A tryptophan on a loop of the target offers its broad indole ring at one side of this binding site, which continues across short strands and onto a helix bearing methionine and arginine. The target is an OmpR/PhoB-type domain-containing protein from Faecalibacterium, and the binder is a helical miniprotein of 64 residues. All structures and binding effects described here come from prediction rather than measurement.

Target sequence: MQAKRLCAHGVQLELDCNRVWVDGREVNLTETEYKILRLLMQNPQRIFPVQTLYELVWNEPYYYVSNGTVMVHIRNLRTKIEEDPQSPRRICTVWGKGYHFANGGEDDHE

Starting binder: SFEERLRREGSPFLYDAFSSFVSQAEEVPGDPELTRAIAENIAKELDEDERRVFEALVREFLAQ

In silico complex, binder last:
């Protein structure tokens, strides 16, 4: 098995297991938080509507009642990986469209 | 616009809540009963202060 990592904006994520580092420090994500982060980092620049994100991560049909579930998980993920969760730069919202990981795989801060 | 107001004055959680509401409302145009149900479901995740602001924004949105 080949160990591969995605690296972008100070975040390193292993593709095959729940191991994530932020600015070199390992962080503990729930499996759901990890799956969200992985999905977004695997597809930089792609905006994931809430319905699409829910169905890919939870493997269940989306219902409008599921929207709050995604929202809460994004908030919790931000508390763990953002430098400032009140000014998120890694897990971004595009108004009326959905979520994406920052602008591409480049790390402009370092 | 709603986006500009919430970006300037709201929390990221409230911003996401109303952004998600708008996105879902746009998928069911002409169905105010479902639109309100969507809003009520999102509001359950908000604290009292956030919910008050969110519900006011929903009323503005529906009033167009």
């Amino acid at each position: 098995m080949q160990a591969k990592r995605l690296c972008a904006h100070g975040v390193q994520l292993e593709l095959d297991c729940n191991r994530v580092w932020v600015d070199g420090r390992e962080v503990n994500l729930t499996e759901t938080e990890y799956k969200i982060l992985r999905l977004l980092m695997q597809n930089p620049q792609r905006i994931f509507p809430v319905q699409t994100l829910y169905e890919l991560v939870w493997n269940e049909p989306y219902y409008y009642v599921s929207n709050g579930t995604v929202m809460v998980h994004i908030r919790n993920l931000r508390t763990k990986i953002e430098e400032d969760p009140q000014s998120p730069r890694r897990i971004c919202t595009v108004w009326g469209k959905g979520y994406h990981f920052a602008n591409g795989g480049e790390d402009d801060h370092e | 616009s709603f986006e500009e107001r919430l970006r300037r004055e709201g929390s990221p959680f409230l911003y996401d809540a109303f952004s998600s509401f708008v996105s879902q409302a746009e998928e069911v145009p002409g169905d105010p009963e479902l639109t309100r149900a969507i809003a009520e479901n999102i509001a359950k995740e908000l604290d009292e202060d956030e919910r008050r602001v969110f519900e006011a924004l929903v009323r503005e949105f529906l009033a167009q």

The binder's first helix rests against that tryptophan, the target's Trp95. Its second helix reaches the strands and Arg78, and its third lies along the target's helix from Tyr64 to Val72. Each variant is compared with the baseline, the best design up to that point.

The first variant changes proline 12 to glutamine and serine 20 to asparagine, both in the second helix. The bottom line is improved predicted binding. Gln12 keeps proline's contacts with the target's Gln86 and Pro88, reaches Arg78, and makes a backbone hydrogen bond to Gln86. Asn20 bonds to the backbone of the target's Asn67, which serine only grazed. Either gain could outweigh the binder's lost contact between Asp16 and Tyr99, and both mutations enter the baseline.

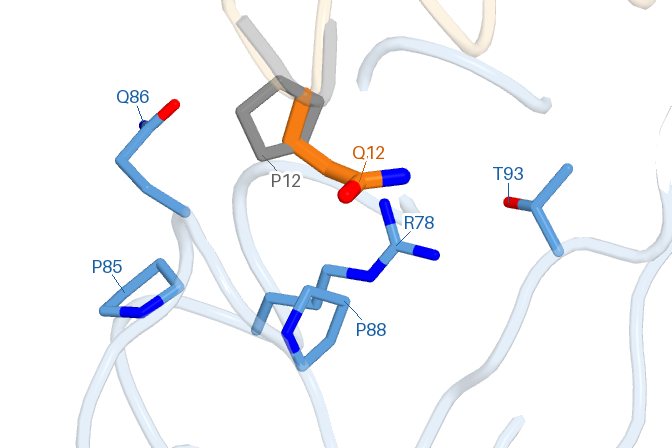
Proline 12 to glutamine near the target's Arg78, Gln86 and Pro88, with the old side chain gray, the new one orange and target residues blue. Only one of the repeated predictions is pictured each time, with dashes for its possible hydrogen bonds; a bond that most other predictions lack is treated as absent in the text.

With glutamate 3 to phenylalanine, in the first helix, and aspartate 16 to tyrosine, in the second, estimated affinity falls far below the baseline. Glu3 lay against the target's Trp95, while Asp16 formed a salt bridge with Arg78 and a hydrogen bond with Thr93. The variant cannot be placed reliably, so its contacts are unknown. Replacing a small anion with a bulky neutral ring is a plausible cause.

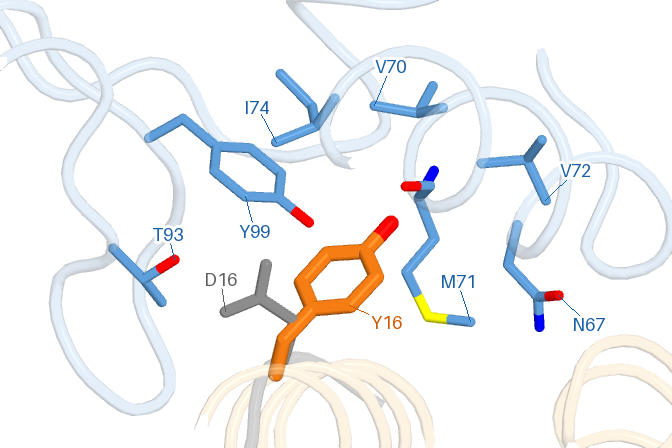
Aspartate 16 to tyrosine, overlaid on the earlier design's pose, near the target's Met71, Thr93 and Tyr99.

Changing asparagine 41 to serine and isoleucine 42 to phenylalanine, in the third helix, brings a large predicted improvement. Position 41 shifts from the target's Val65 to Tyr64, bonding to its backbone and also to Asn67. Phe42 meets Asn67 and Met71 as isoleucine did, but an aromatic face may cover methionine better. The binder's Asp16 also regains Tyr99. Both mutations are kept, and the credit cannot be divided.

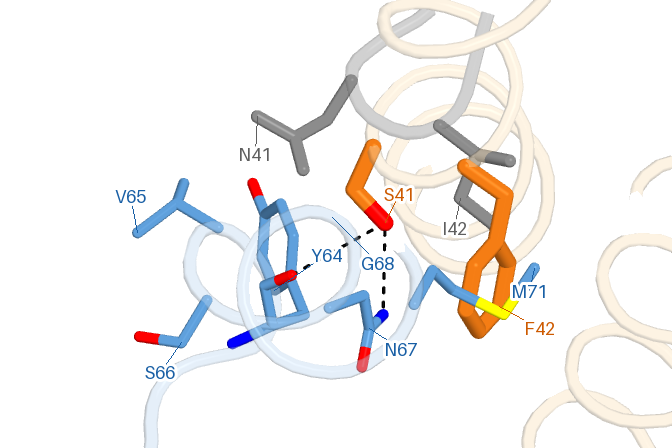
Asparagine 41 to serine and isoleucine 42 to phenylalanine beside the target's Tyr64, Asn67 and Met71.

Also in the third helix, leucine 34 to arginine with glutamate 45 to valine is expected to make the binder hold the target better. Arg34 largely gives up leucine's contact with the target's Tyr64, and Ser41 loses its backbone bond there. Val45 covers Gly68 and Val72 as glutamate did, so the gain may come from taking a charge off a nonpolar patch. Both mutations carry forward.

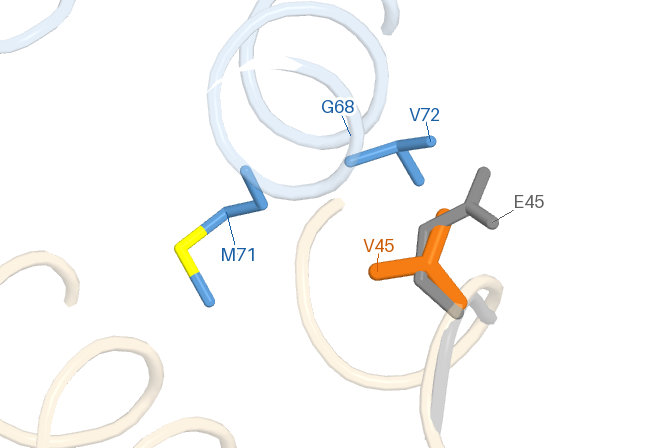
Glutamate 45 to valine beside the target's Gly68, Met71 and Val72.

For aspartate 16 to histidine and glutamine 24 to alanine, both in the second helix, the prediction is much poorer binding. His16 hydrogen-bonds to the target's Arg78 and Thr93, but lacks the salt bridge and the bond to Tyr99. Ala24 cannot reproduce glutamine's bonds to Tyr62 and Asn67, and the binder's Gln12 loses much of its hold. The baseline stays.

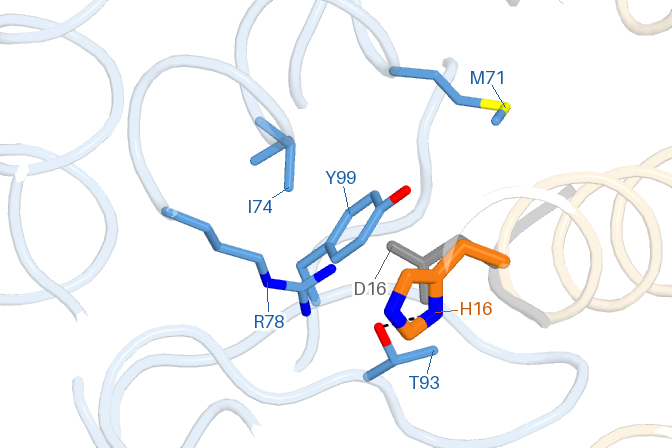
Aspartate 16 to histidine near the target's Arg78, Thr93 and Tyr99.

The variant with glutamine 24 to glycine and serine 41 to asparagine has a lower estimated affinity than the baseline. Gly24 makes no lasting contact, forfeiting the bonds to the target's Tyr62 and Asn67, and glycine tends to loosen helices. Asn41 trades serine's bond to Asn67 for one to the Tyr64 backbone. Either change could be responsible, and neither is kept.

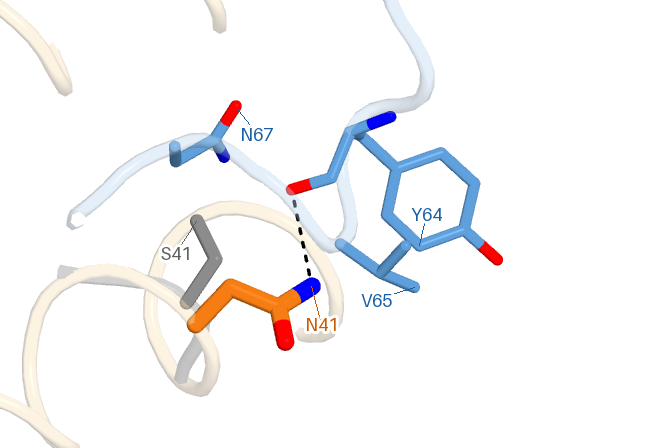
Serine 41 to asparagine beside the target's Tyr64, Val65 and Asn67.

Serine 19 to tyrosine, in the second helix, with alanine 37 to leucine, in the third, gives a predicted decline. Tyr19 spreads over the target's Thr93, Val94 and Trp95 but loses serine's hydrogen bond to the Gly96 backbone. The binder's Glu3 and Leu6 leave Trp95, suggesting that the new ring crowds them out. Leu37 meets Tyr64 just as alanine did.

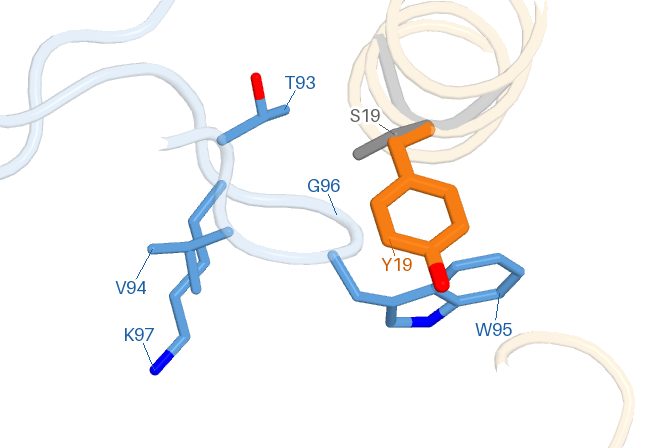
Serine 19 to tyrosine beside the target's Thr93, Val94, Trp95 and Gly96.

With alanine 17 to tryptophan, in the second helix, and serine 41 to histidine, the binder is expected to bind far worse. Alanine only brushed the target's Met71, whereas Trp17 lies across Asn67, Gly68 and Met71. His41 stays against Tyr64 but loses the bond to Asn67. The binder's Phe13 slips off Val72 and Ala37 off Tyr64, so the added bulk may be wedging the partners apart.

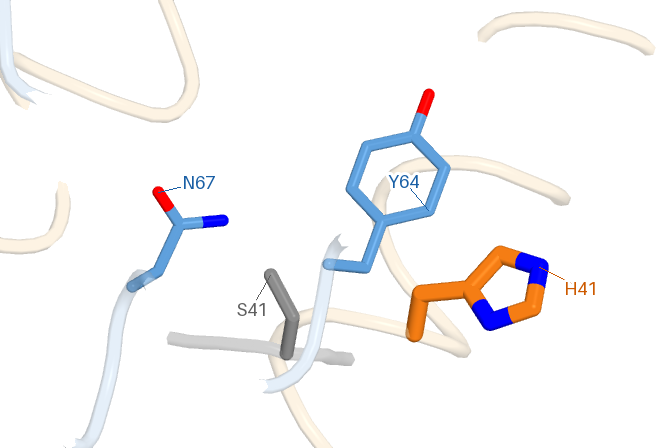
Serine 41 to histidine beside the target's Tyr64 and Asn67.

Alanine 37 to valine together with phenylalanine 42 to valine comes out as much poorer predicted binding. Val37 still meets the target's Tyr64, and Val42 still meets Asn67 and Met71, but the binder's Asp16 loses Met71 and Tyr99. Keeping the same neighbours need not mean keeping the fit, and valine probably fills phenylalanine's space poorly.

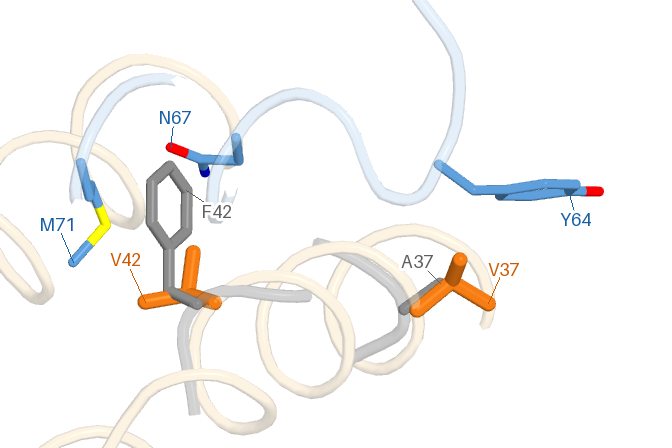
Phenylalanine 42 to valine and alanine 37 to valine near the target's Tyr64, Asn67 and Met71.

Affinity is estimated to be far below the baseline for phenylalanine 18 to tryptophan with glutamine 24 to aspartate, both in the second helix. Trp18 keeps the contact with the target's Trp95, and Asp24 keeps the bonds to Tyr62 and Asn67. The binder's Ser23 loses its bond to Gly96 and Ser41 leaves Tyr64, but the contacts do not clearly explain so large a drop.

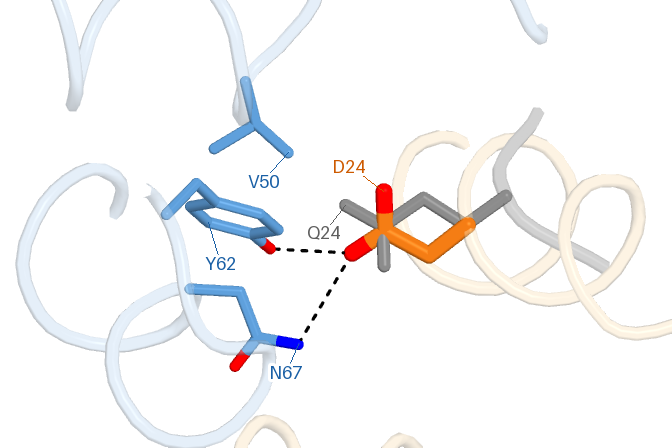
Glutamine 24 to aspartate near the target's Val50, Tyr62 and Asn67.

Glutamine 12 to glycine with aspartate 16 to glutamate marks a predicted decline from the baseline. Glu16 preserves the salt bridge to the target's Arg78 and the bonds to Thr93 and Tyr99. Gly12 abandons Arg78 and Pro88 and scarcely reaches Gln86. That loss is the more visible explanation, though glutamate's extra length may also cost something.

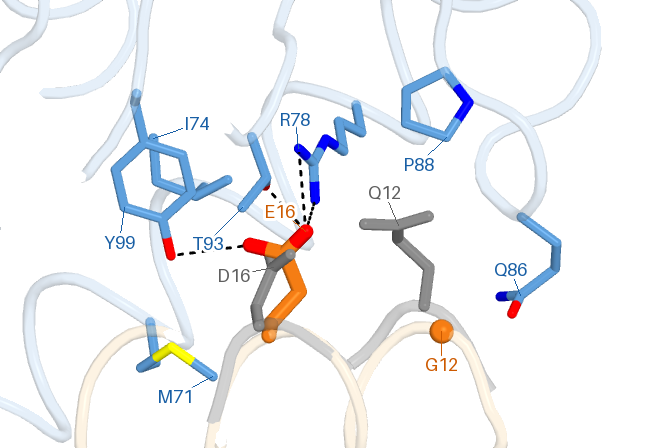
Aspartate 16 to glutamate and glutamine 12 to glycine near the target's Arg78, Gln86, Thr93 and Tyr99.

Given asparagine 20 to threonine and valine 45 to lysine, the binder is predicted to hold the target less well. Thr20 stays against the target's Val50 but loses Tyr99, to which asparagine hydrogen-bonds in this baseline. Lys45 still covers Gly68 and Val72, yet returns a charge to that nonpolar patch, which may be unfavorable.

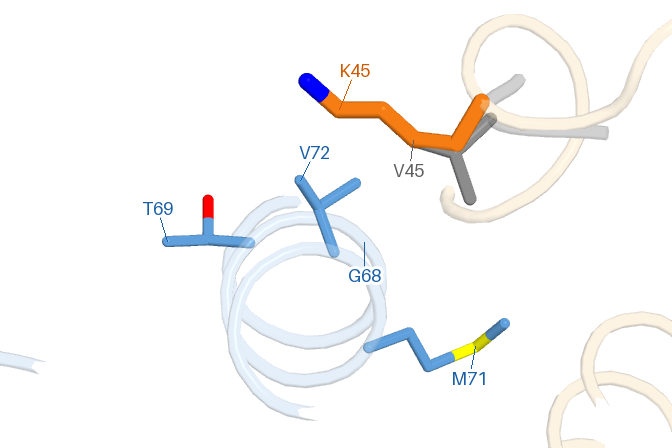
Valine 45 to lysine beside the target's Gly68, Met71 and Val72.

The bottom line on serine 23 to aspartate, in the second helix, with phenylalanine 42 to asparagine is much weaker predicted binding. Asp23 remains against the target's Gly96 but lacks serine's bond to its backbone. Asn42 gains a hydrogen bond to Asn67 while giving up Met71, probably a poor trade. The binder's Asp16 again loses Met71 and Tyr99.

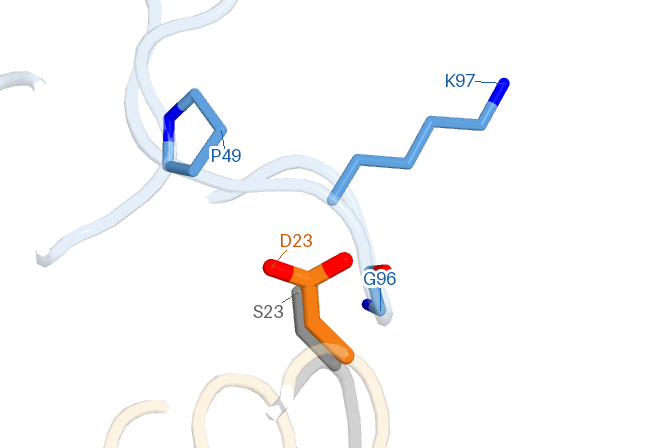
Serine 23 to aspartate near the target's Pro49, Gly96 and Lys97.

Changing serine 19 to methionine and asparagine 20 to phenylalanine lowers the estimated affinity. Met19 lies against the target's Trp95 and Gly96, and Phe20 against Val50, Gly98 and Tyr99. The old hydrogen bonds to Gly96 and Tyr99 are gone, and the extra nonpolar surface apparently does not make up for them.

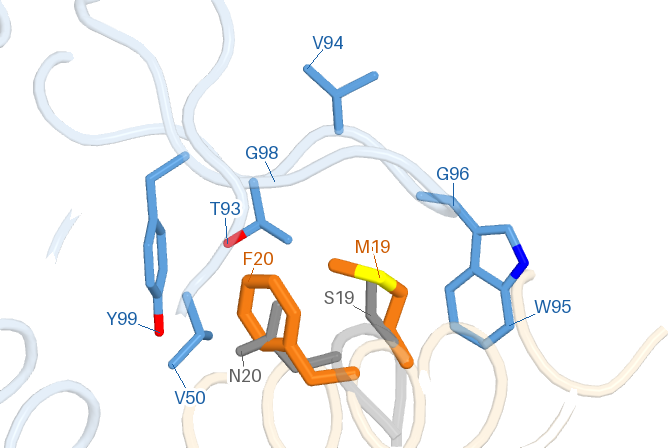
Serine 19 to methionine and asparagine 20 to phenylalanine near the target's Val50, Trp95, Gly96 and Tyr99.

Phenylalanine 42 to aspartate with valine 45 to leucine produces a steep predicted decline. Asp42 bonds to the target's Asn67 but leaves Met71, and Leu45 keeps Gly68 but misses Val72. The binder's Asp16 loses Met71 and Tyr99, as in the other variants that replace Phe42, suggesting that this ring helps seat the neighbouring helix.

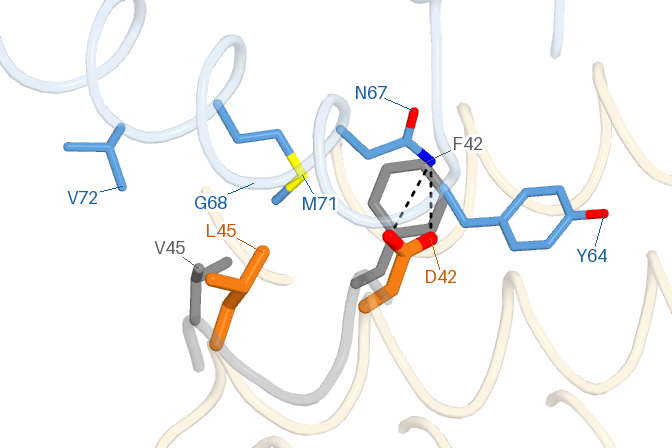
Valine 45 to leucine and phenylalanine 42 to aspartate near the target's Asn67, Gly68, Met71 and Val72.

With tyrosine 15 to phenylalanine and alanine 17 to asparagine, both in the second helix, the binder is expected to bind about the same. Phe15 keeps tyrosine's contacts with the target's Thr93 and Trp95, so the hydroxyl seems dispensable. Asn17 settles against Met71, while the binder's Phe13 loses Val72. The baseline is unchanged.

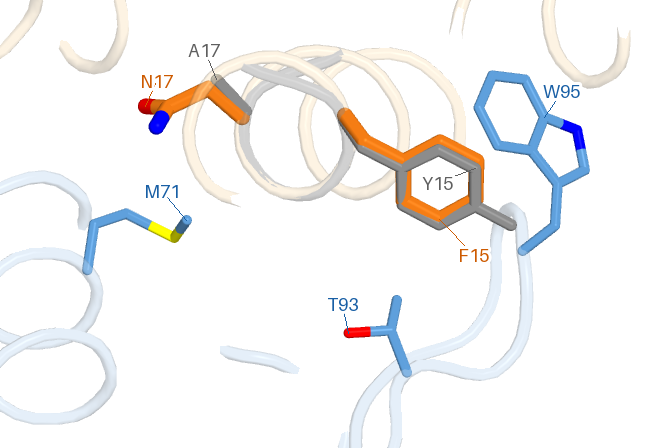
Tyrosine 15 to phenylalanine and alanine 17 to asparagine near the target's Met71, Thr93 and Trp95.

The best design overall is therefore the fourth variant, carrying Gln12, Asn20, Arg34, Ser41, Phe42 and Val45. It is predicted to bind far better than the starting design, with a confidently modelled interface.

Final binder: SFEERLRREGSQFLYDAFSNFVSQAEEVPGDPERTRAIAESFAKVLDEDERRVFEALVREFLAQ

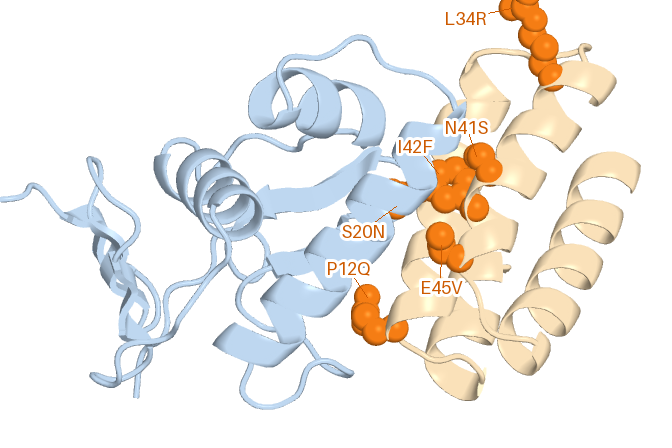
The final complex, with the target pale blue, the binder pale orange and side chains that differ from the start as orange spheres.

Because the mutations come in pairs, preferences at single positions remain inferences. In the second helix, the predictions favor aspartate at binder position 16, facing the target's Arg78, Thr93 and Tyr99, and glutamine at 12 against the Gln86 loop. They favor serines at 19 and 23 for the Gly96 backbone, asparagine at 20 for Tyr99, and glutamine at 24 for Tyr62 and Asn67. The target's Trp95 stays enclosed by binder positions 2, 3, 6, 15, 18 and 19, with either tyrosine or phenylalanine apparently suitable at 15.

Along the target's helix, the predictions favor a small hydroxyl at binder position 41, phenylalanine at 42 over Met71, and valine at 45 over Gly68 and Val72, with Phe13 retained alongside. They weigh against losing the negative charge at 16, trading the second helix's hydrogen bonds for bulk, crowding 17 with a large ring, charging 45, or making 42 small or polar.